The target is a YbjN domain-containing protein from Myxococcota.

Target sequence: MTLDELAALLARTTEDFRRTETHWQFAHQGVPMACLTDPSFDRMRFIAPVTELSKMDEETKNAVLEANFHTALDARYGSSNGLLFAAFIHPLSSLELTLAVSALDQVASLVQTFGSHYSGGTLELIGGREPGLHDLEDDDDDDDDSGPLLN

Starting nanobody, numbered sequentially along the chain: QVQLVESGGGLVQAGGSLRLSCAASGRTSDISDMGWFRQAPGKEREFVAAIILIFNYPYYADSVKGRFTISRDNAKNTVYLQMNSLKPEDTAVYYCAAAEGKITLKKDPEDFDYWGQGTQVTVSS

The structures and effects described here are computed predictions, plausible but untested by experiment.

What does Ser29→Trp/Ile52→Pro/Leu105→Phe do to the starting nanobody?

Prediction: Binding is much weaker, and the model finds no reliable placement. The nanobody's Leu105, in CDR3, originally rests against the target's Glu52, Gly82 and Leu83, whereas its Ile52 only grazes Leu83 and Ser29 makes no lasting contact. Phenylalanine may crowd that site, or proline may distort CDR2, but their effects cannot be separated. The starting design remains the template.

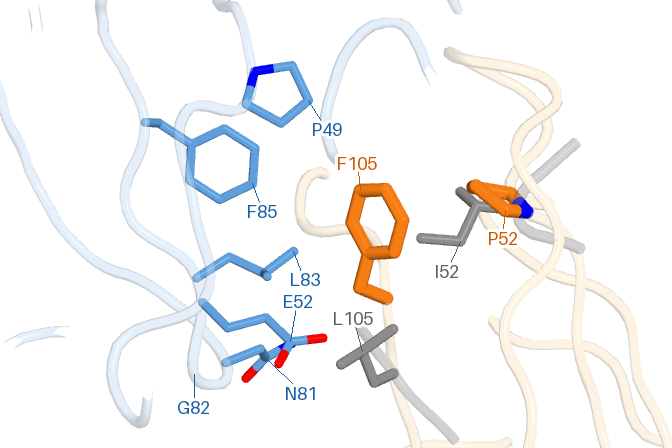
Leu105→Phe and Ile52→Pro near the target's Glu52, Gly82 and Leu83, with old side chains gray, new ones orange and target residues blue. In every panel, a dashed line is a polar contact in that particular model; the text follows the consensus of the predictions, so the two can differ.

How does Ile52→Phe fare on its own?

Prediction: This design binds more weakly and is set aside. A larger hydrophobic side chain could in principle improve on isoleucine's slight touch with the target's Leu83. No dependable pose emerges in this template, however, so the contacts offer no explanation.

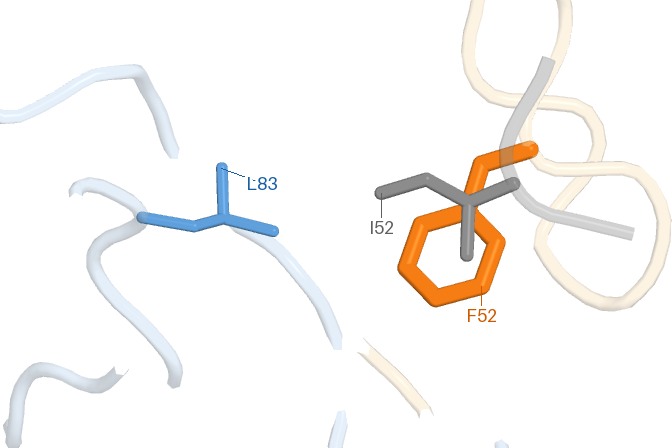
Ile52→Phe beside the target's Leu83.

What follows from Ser29→Asp/Leu105→Gln/Lys107→Gly?

Prediction: Binding weakens sharply, the pose becomes uncertain, and the template stays. Of these nanobody positions, only 105 has steady contact with the target. Putting a polar amide against the target's Leu83 is a plausible cost, though the other mutations may contribute.

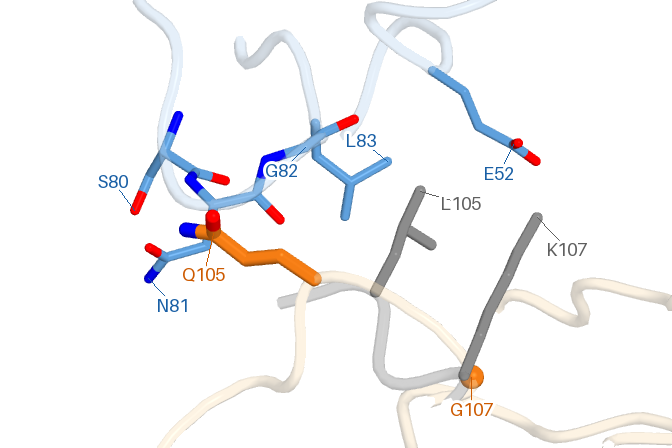
Leu105→Gln and Lys107→Gly, overlaid on the template's pose near the target's Glu52, Asn81 and Leu83.

What happens when Thr104→Gly removes a side chain from CDR3?

Prediction: Binding is stronger, and this design becomes the template. Threonine lies against the target's Asn81 and hydrogen-bonds to its backbone, while glycine only brushes the target's Ser80, Asn81 and Leu83. The nanobody's neighbouring Ile103, however, gains a backbone hydrogen bond to Ser80. Glycine's small size and flexibility probably let the two loops fit together more closely.

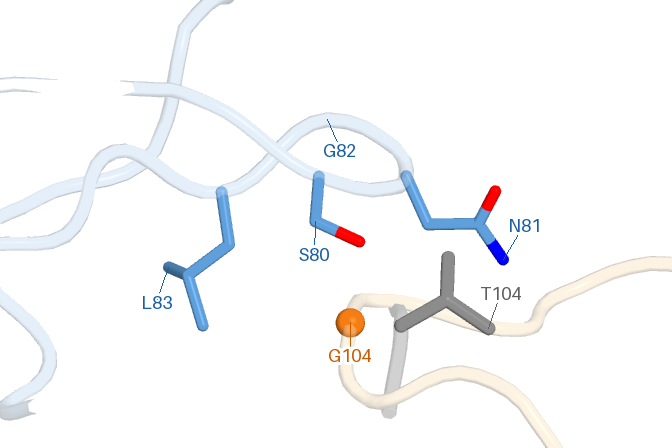
Thr104→Gly beside the target's Ser80, Asn81, Gly82 and Leu83.

With glycine in place, what is the effect of Ile54→Tyr/Ile103→Tyr/Leu105→Val?

Prediction: The design is a far weaker binder, with no trustworthy pose, and is dropped. Each mutation alters a hydrophobic contact: the nanobody's Ile54 meets the target's His23 and Ala34, Ile103 meets Phe85, and Leu105 meets Glu52, Gly82 and Leu83. The tyrosines may be too bulky or the valine too short.

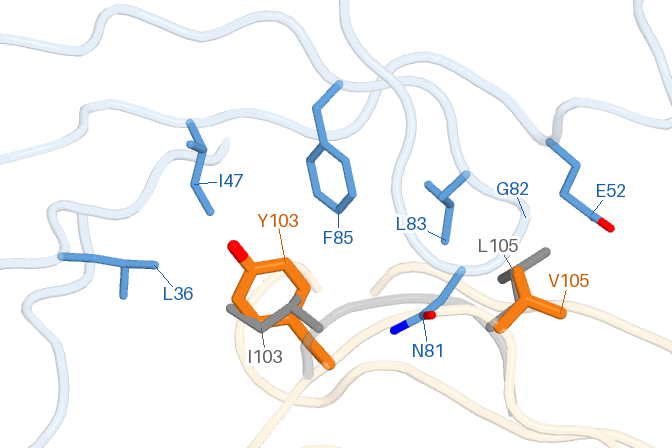
Leu105→Val and Ile103→Tyr near the target's Leu36, Glu52, Leu83 and Phe85.

What does the negative charge of Tyr57→Glu do in CDR2?

Prediction: Much weaker binding results, so tyrosine stays. Its ring lies on the target's Pro49 and Leu83, whereas glutamate contacts Pro32 instead. The nanobody's Leu105 also loses the target's Gly82, and new contacts from its Phe55 to the target's Ala48 and its Asn74 to the target's Arg18 do not compensate. A carboxylate probably suits this nonpolar patch poorly, especially with the target's acidic Glu52 nearby.

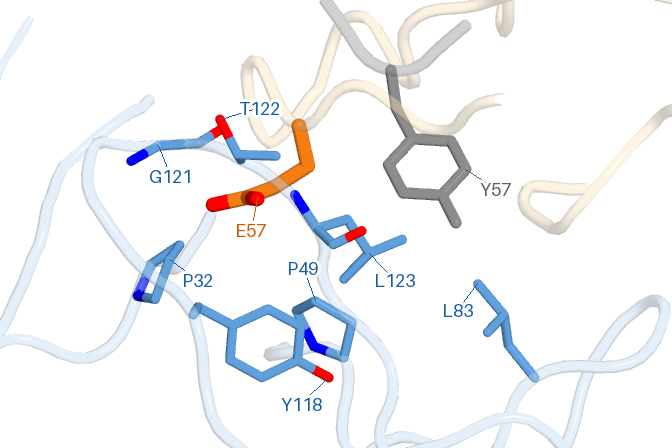
Tyr57→Glu with the target's Pro32, Pro49 and Leu83.

How does CDR3 respond to Lys106→Pro?

Prediction: Binding strengthens, and the mutation joins the template. Both lysine and proline just skim the target's Asn81, so the visible gains lie elsewhere. The nanobody's Tyr57 now hydrogen-bonds to the target's Glu52, and its Ile103 settles against the target's Ser80. Proline restricts backbone rotation and may hold the loop in a shape that suits the site.

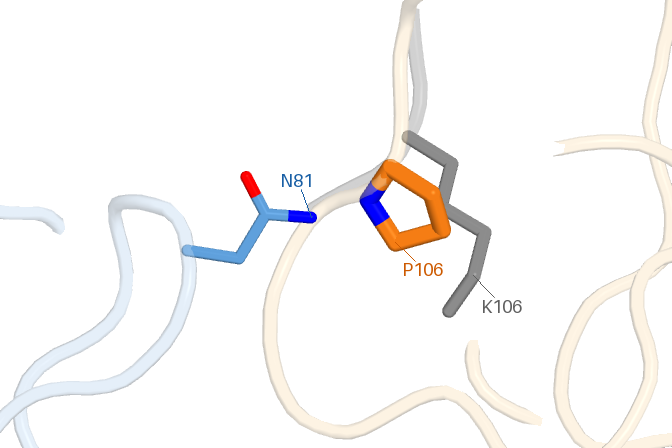
Lys106→Pro beside the target's Asn81.

What comes of Asp30→Tyr/Phe55→Arg/Leu105→Ile?

Prediction: Binding falls off steeply, without a credible pose, and none of these mutations is kept. The nanobody's Phe55 normally covers a hydrophobic patch formed by the target's Pro32, Met33, Ala34, Ile47, Pro49 and Phe85, where a charged arginine would be costly to bury. That is a likely cause, although the design also reshapes the nanobody's Leu105 and replaces Asp30, which grazes the target's Thr22.

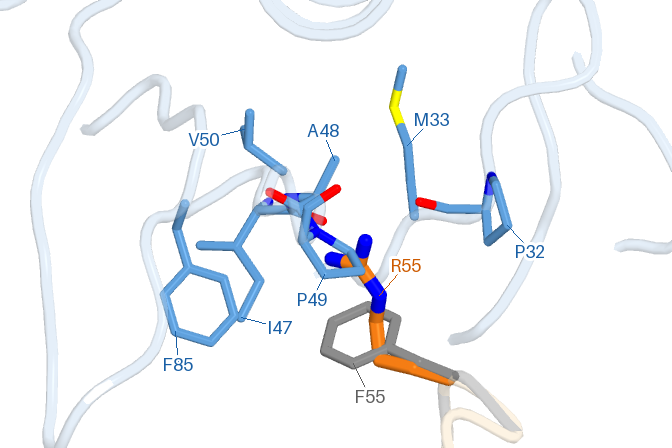
Phe55→Arg, overlaid on the template's pose among the target's Pro32, Met33, Ile47, Pro49 and Phe85.

What about Ile52→Phe/Ile54→Leu/Ala99→Glu?

Prediction: This combination binds more strongly and is the new template. In a shifted pose, the nanobody's Phe52 presses against the target's Leu83 and Phe85. Leu54 keeps isoleucine's contact with the target's His23, adds Gln25 and Ala34, and forms a backbone hydrogen bond to Gln25. Position 99 has no steady target contact before or after. In CDR3, Ile103 gains a backbone hydrogen bond to the target's Asn81 but stops packing against Ser80, and Leu105 leaves the target's Gly82.

Fuller hydrophobic coverage by CDR2 may explain the gain, but no single mutation can be credited. Ile52→Phe alone weakened predicted binding in the starting design, so its value seems to depend on its surroundings.

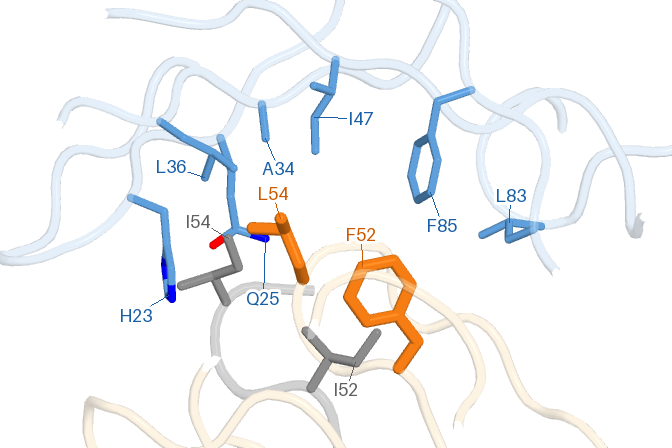
Ile54→Leu and Ile52→Phe with the target's His23, Gln25, Ala34, Leu83 and Phe85.

What does reversing a CDR1 charge with Asp30→Arg do?

Prediction: Binding is about the same, and the template is retained. The pose moves, and arginine lies against the target's Thr22, which aspartate only brushes. This extra contact, seemingly at the edge of the interface, brings no clear benefit.

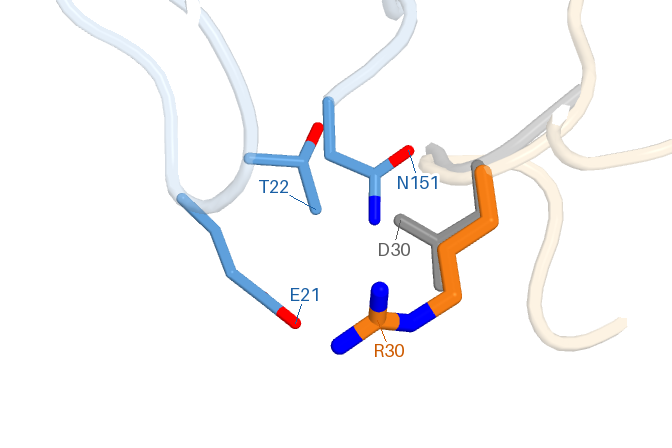
Asp30→Arg near the target's Glu21 and Thr22, with the template overlaid on the new pose.

How does an aromatic ring fare in CDR2 with Leu53→Tyr?

Prediction: There is little change in binding, so leucine stays. Either side chain makes only glancing contact with the target's Gln25, which suggests that this position contributes little to the interface.

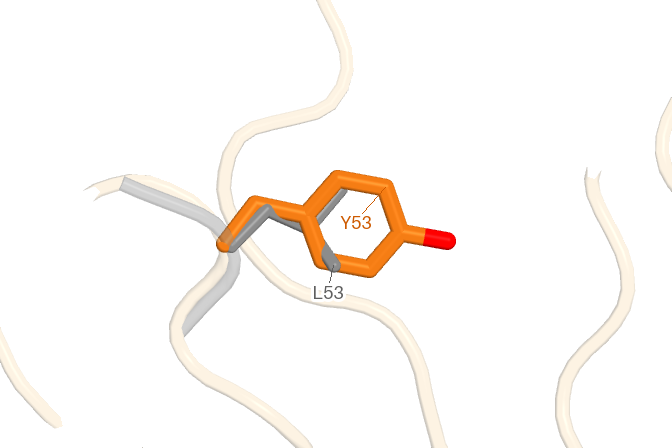
Leu53→Tyr, with no target residue near enough to be drawn.

What is the effect of Leu54→Tyr/Tyr57→Phe/Gly104→Tyr?

Prediction: Far weaker binding and an unresolved pose leave the template as it is. Phenylalanine at the nanobody's position 57 lacks the hydroxyl likely to supply the hydrogen bond to the target's Glu52. The new tyrosines add bulk where Leu54 meets the target's His23, Gln25 and Ala34, and where Gly104 skirts its Ser80 and Asn81. Any of these could matter.

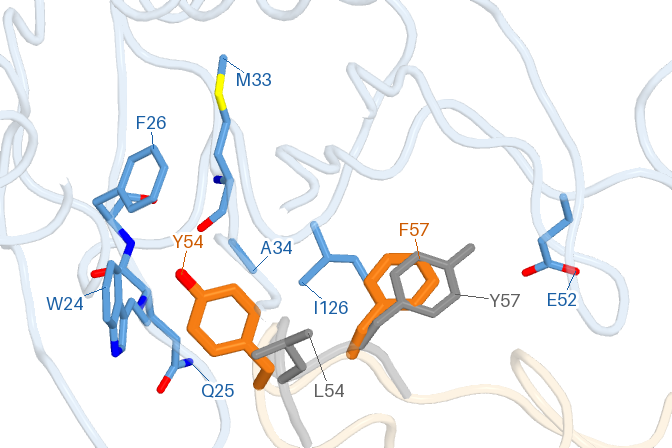
Leu54→Tyr and Tyr57→Phe, overlaid on the template's pose near the target's Gln25, Ala34 and Glu52.

What happens when Gly104→Thr restores the original residue?

Prediction: The reversal makes binding much weaker, with no reliable pose, and glycine is kept. This single mutation isolates the importance of the nanobody's position 104. The starting design accommodated threonine, but the present fit against the target's Ser80, Asn81, Leu83 and Phe85 appears to leave little room for a branched side chain.

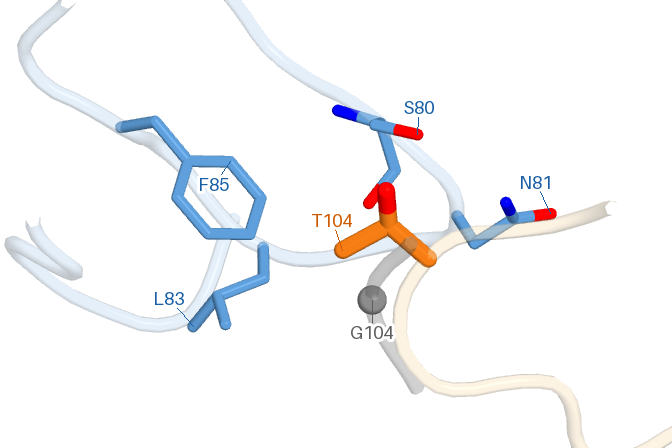
Gly104→Thr, overlaid on the template's pose beside the target's Ser80, Asn81, Leu83 and Phe85.

Where does Phe52→Ile/Lys102→Leu/Gly104→Ser lead?

Prediction: Binding is greatly weakened, and the design is not carried forward. The nanobody's Ile52 only grazes the target's Leu83 and misses Phe85, Leu102 loses lysine's light touch on the target's Asn81, and Ser104 lies against Asn81. The pose shifts, bringing the nanobody's Tyr57 onto Leu83. Its Leu54 and Ile103 lose their backbone hydrogen bonds to the target's Gln25 and Ser80 respectively, and Ile103 leaves the target's Leu36. Both loops seem less well seated, though no one mutation can be blamed.

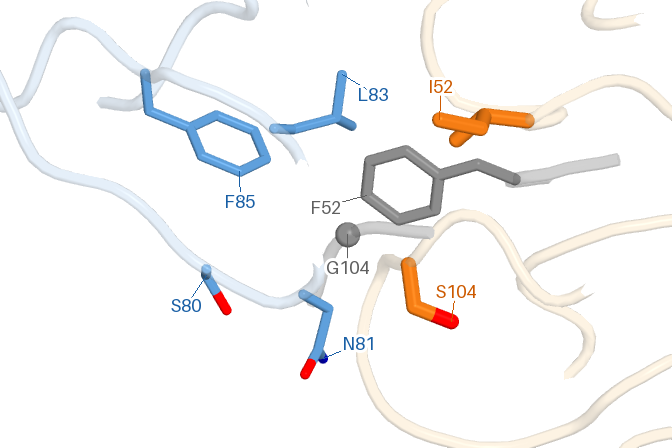
Gly104→Ser and Phe52→Ile with the target's Ser80, Asn81, Leu83 and Phe85.

How does the interface take Tyr57→Trp/Gly104→His/Pro106→Ala?

Prediction: The template stands, since this design binds far more weakly. The nanobody's Trp57 still hydrogen-bonds to the target's Glu52 and also reaches Pro49, Thr51 and Leu83. His104 leans on the target's Asn81, while Ala106 has no steady contact. In the altered pose, the nanobody's Ile103 and Leu105 lose their backbone hydrogen bonds to the target's Ser80–Asn81 segment, and its Asp30 nears the target's like-charged Glu21. Disrupting CDR3 probably costs more than the larger ring gains.

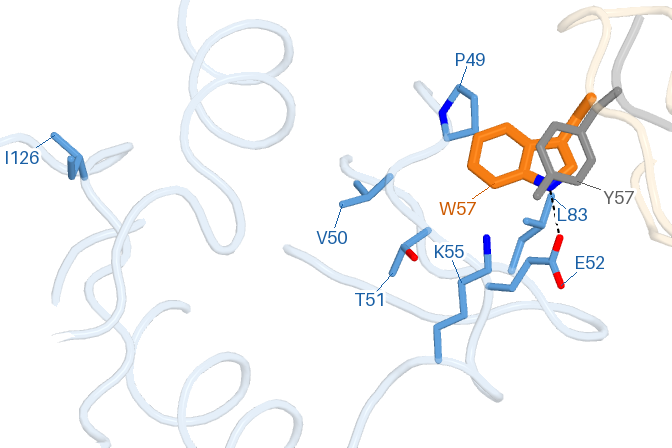
Tyr57→Trp with the target's Pro49, Thr51, Glu52 and Leu83.

What does Leu105→Trp do by itself?

Prediction: Binding is much weaker, the model cannot settle on a pose, and leucine remains. The nanobody's Leu105 fits against the target's Glu52 and Leu83 while its backbone hydrogen-bonds to that of Asn81. A large, rigid indole probably cannot occupy this space without displacing the loop.

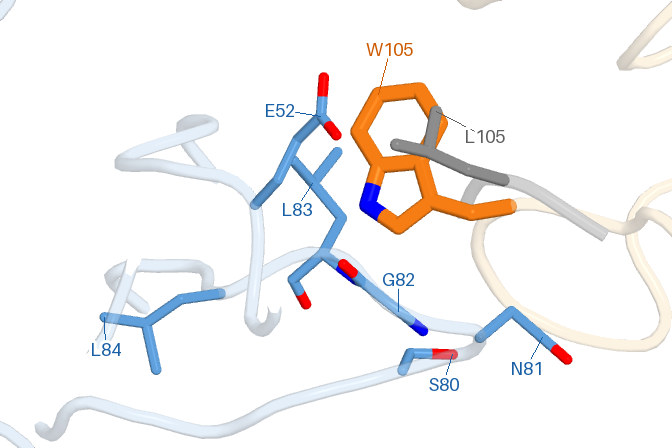
Leu105→Trp, overlaid on the template's pose near the target's Glu52, Asn81 and Leu83.

And what of Ile103→Ser, also in CDR3?

Prediction: Binding drops sharply and the placement is uncertain, so the mutation is discarded. The nanobody's Ile103 covers the target's Leu36 and Phe85 and makes backbone hydrogen bonds to Ser80 and Asn81. Serine could in principle keep those bonds, so the result suggests that the hydrophobic side chain is needed to anchor the loop.

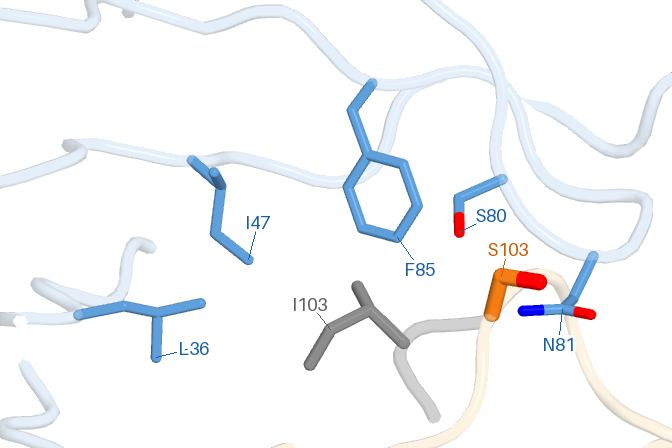
Ile103→Ser, overlaid on the template's pose near the target's Leu36, Ser80, Asn81 and Phe85.

How does the longer side chain of Leu54→Met compare?

Prediction: Binding is essentially unchanged, and the template keeps leucine. Methionine preserves the contacts with the target's His23 and Ala34 and the backbone hydrogen bond to Gln25, but trades packing on Gln25 for Leu36. As the pose adjusts, the nanobody's Ile103 loses its own contact with Leu36, so the gains and losses may cancel.

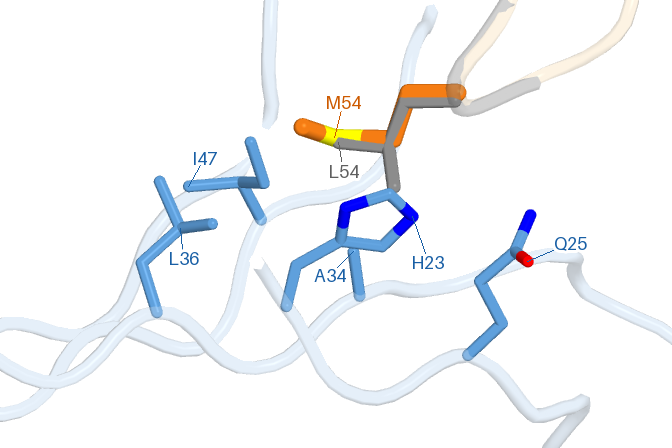
Leu54→Met with the target's His23, Gln25, Ala34 and Leu36.

The best design overall carries Ile52→Phe/Ile54→Leu/Ala99→Glu/Thr104→Gly/Lys106→Pro. Its predicted binding is much stronger than that of the starting nanobody, and its interface is modelled with confidence.

Final sequence: QVQLVESGGGLVQAGGSLRLSCAASGRTSDISDMGWFRQAPGKEREFVAAIFLLFNYPYYADSVKGRFTISRDNAKNTVYLQMNSLKPEDTAVYYCAAEEGKIGLPKDPEDFDYWGQGTQVTVSS

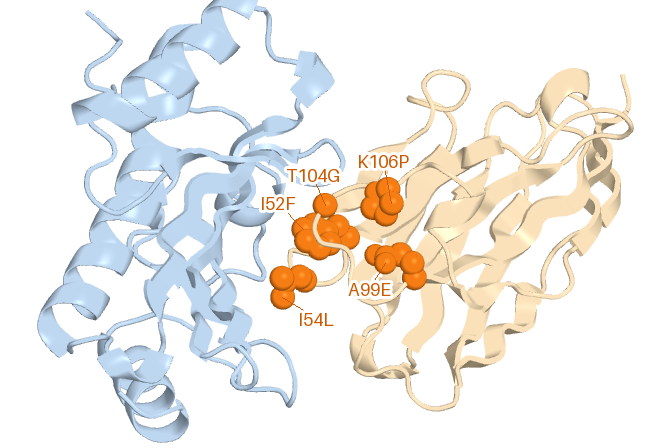
The whole final complex, with the target pale blue, the nanobody pale orange and the side chains that differ from the start as orange spheres.

The predictions favor a binder that covers this target's hydrophobic strands with CDR2. The nanobody's Phe55 sits on the target's Pro32, Met33, Ala34, Ile47 and Pro49, and in the final context its Phe52 covers Leu83 and Phe85. Position 54 suits leucine or methionine against the target's His23 and Ala34. Position 57 suits an aromatic residue such as tyrosine that can hydrogen-bond to the target's Glu52, and the nanobody's adjacent Pro58 rests on the target's Ile126.

In CDR3, the predictions favor a backbone that hydrogen-bonds to the target's Ser80 and Asn81. That loop does best with a hydrophobic Ile103 on the target's Leu36 and Phe85, no side chain at 104, Leu105 against the target's Glu52 and Leu83, and proline at 106. The changes to avoid are glutamate at nanobody position 57, a small polar residue at 103, added bulk at 104 or 105 and, less certainly, a charge at 55. The single mutations tried at nanobody positions 30 and 53 make little predicted difference.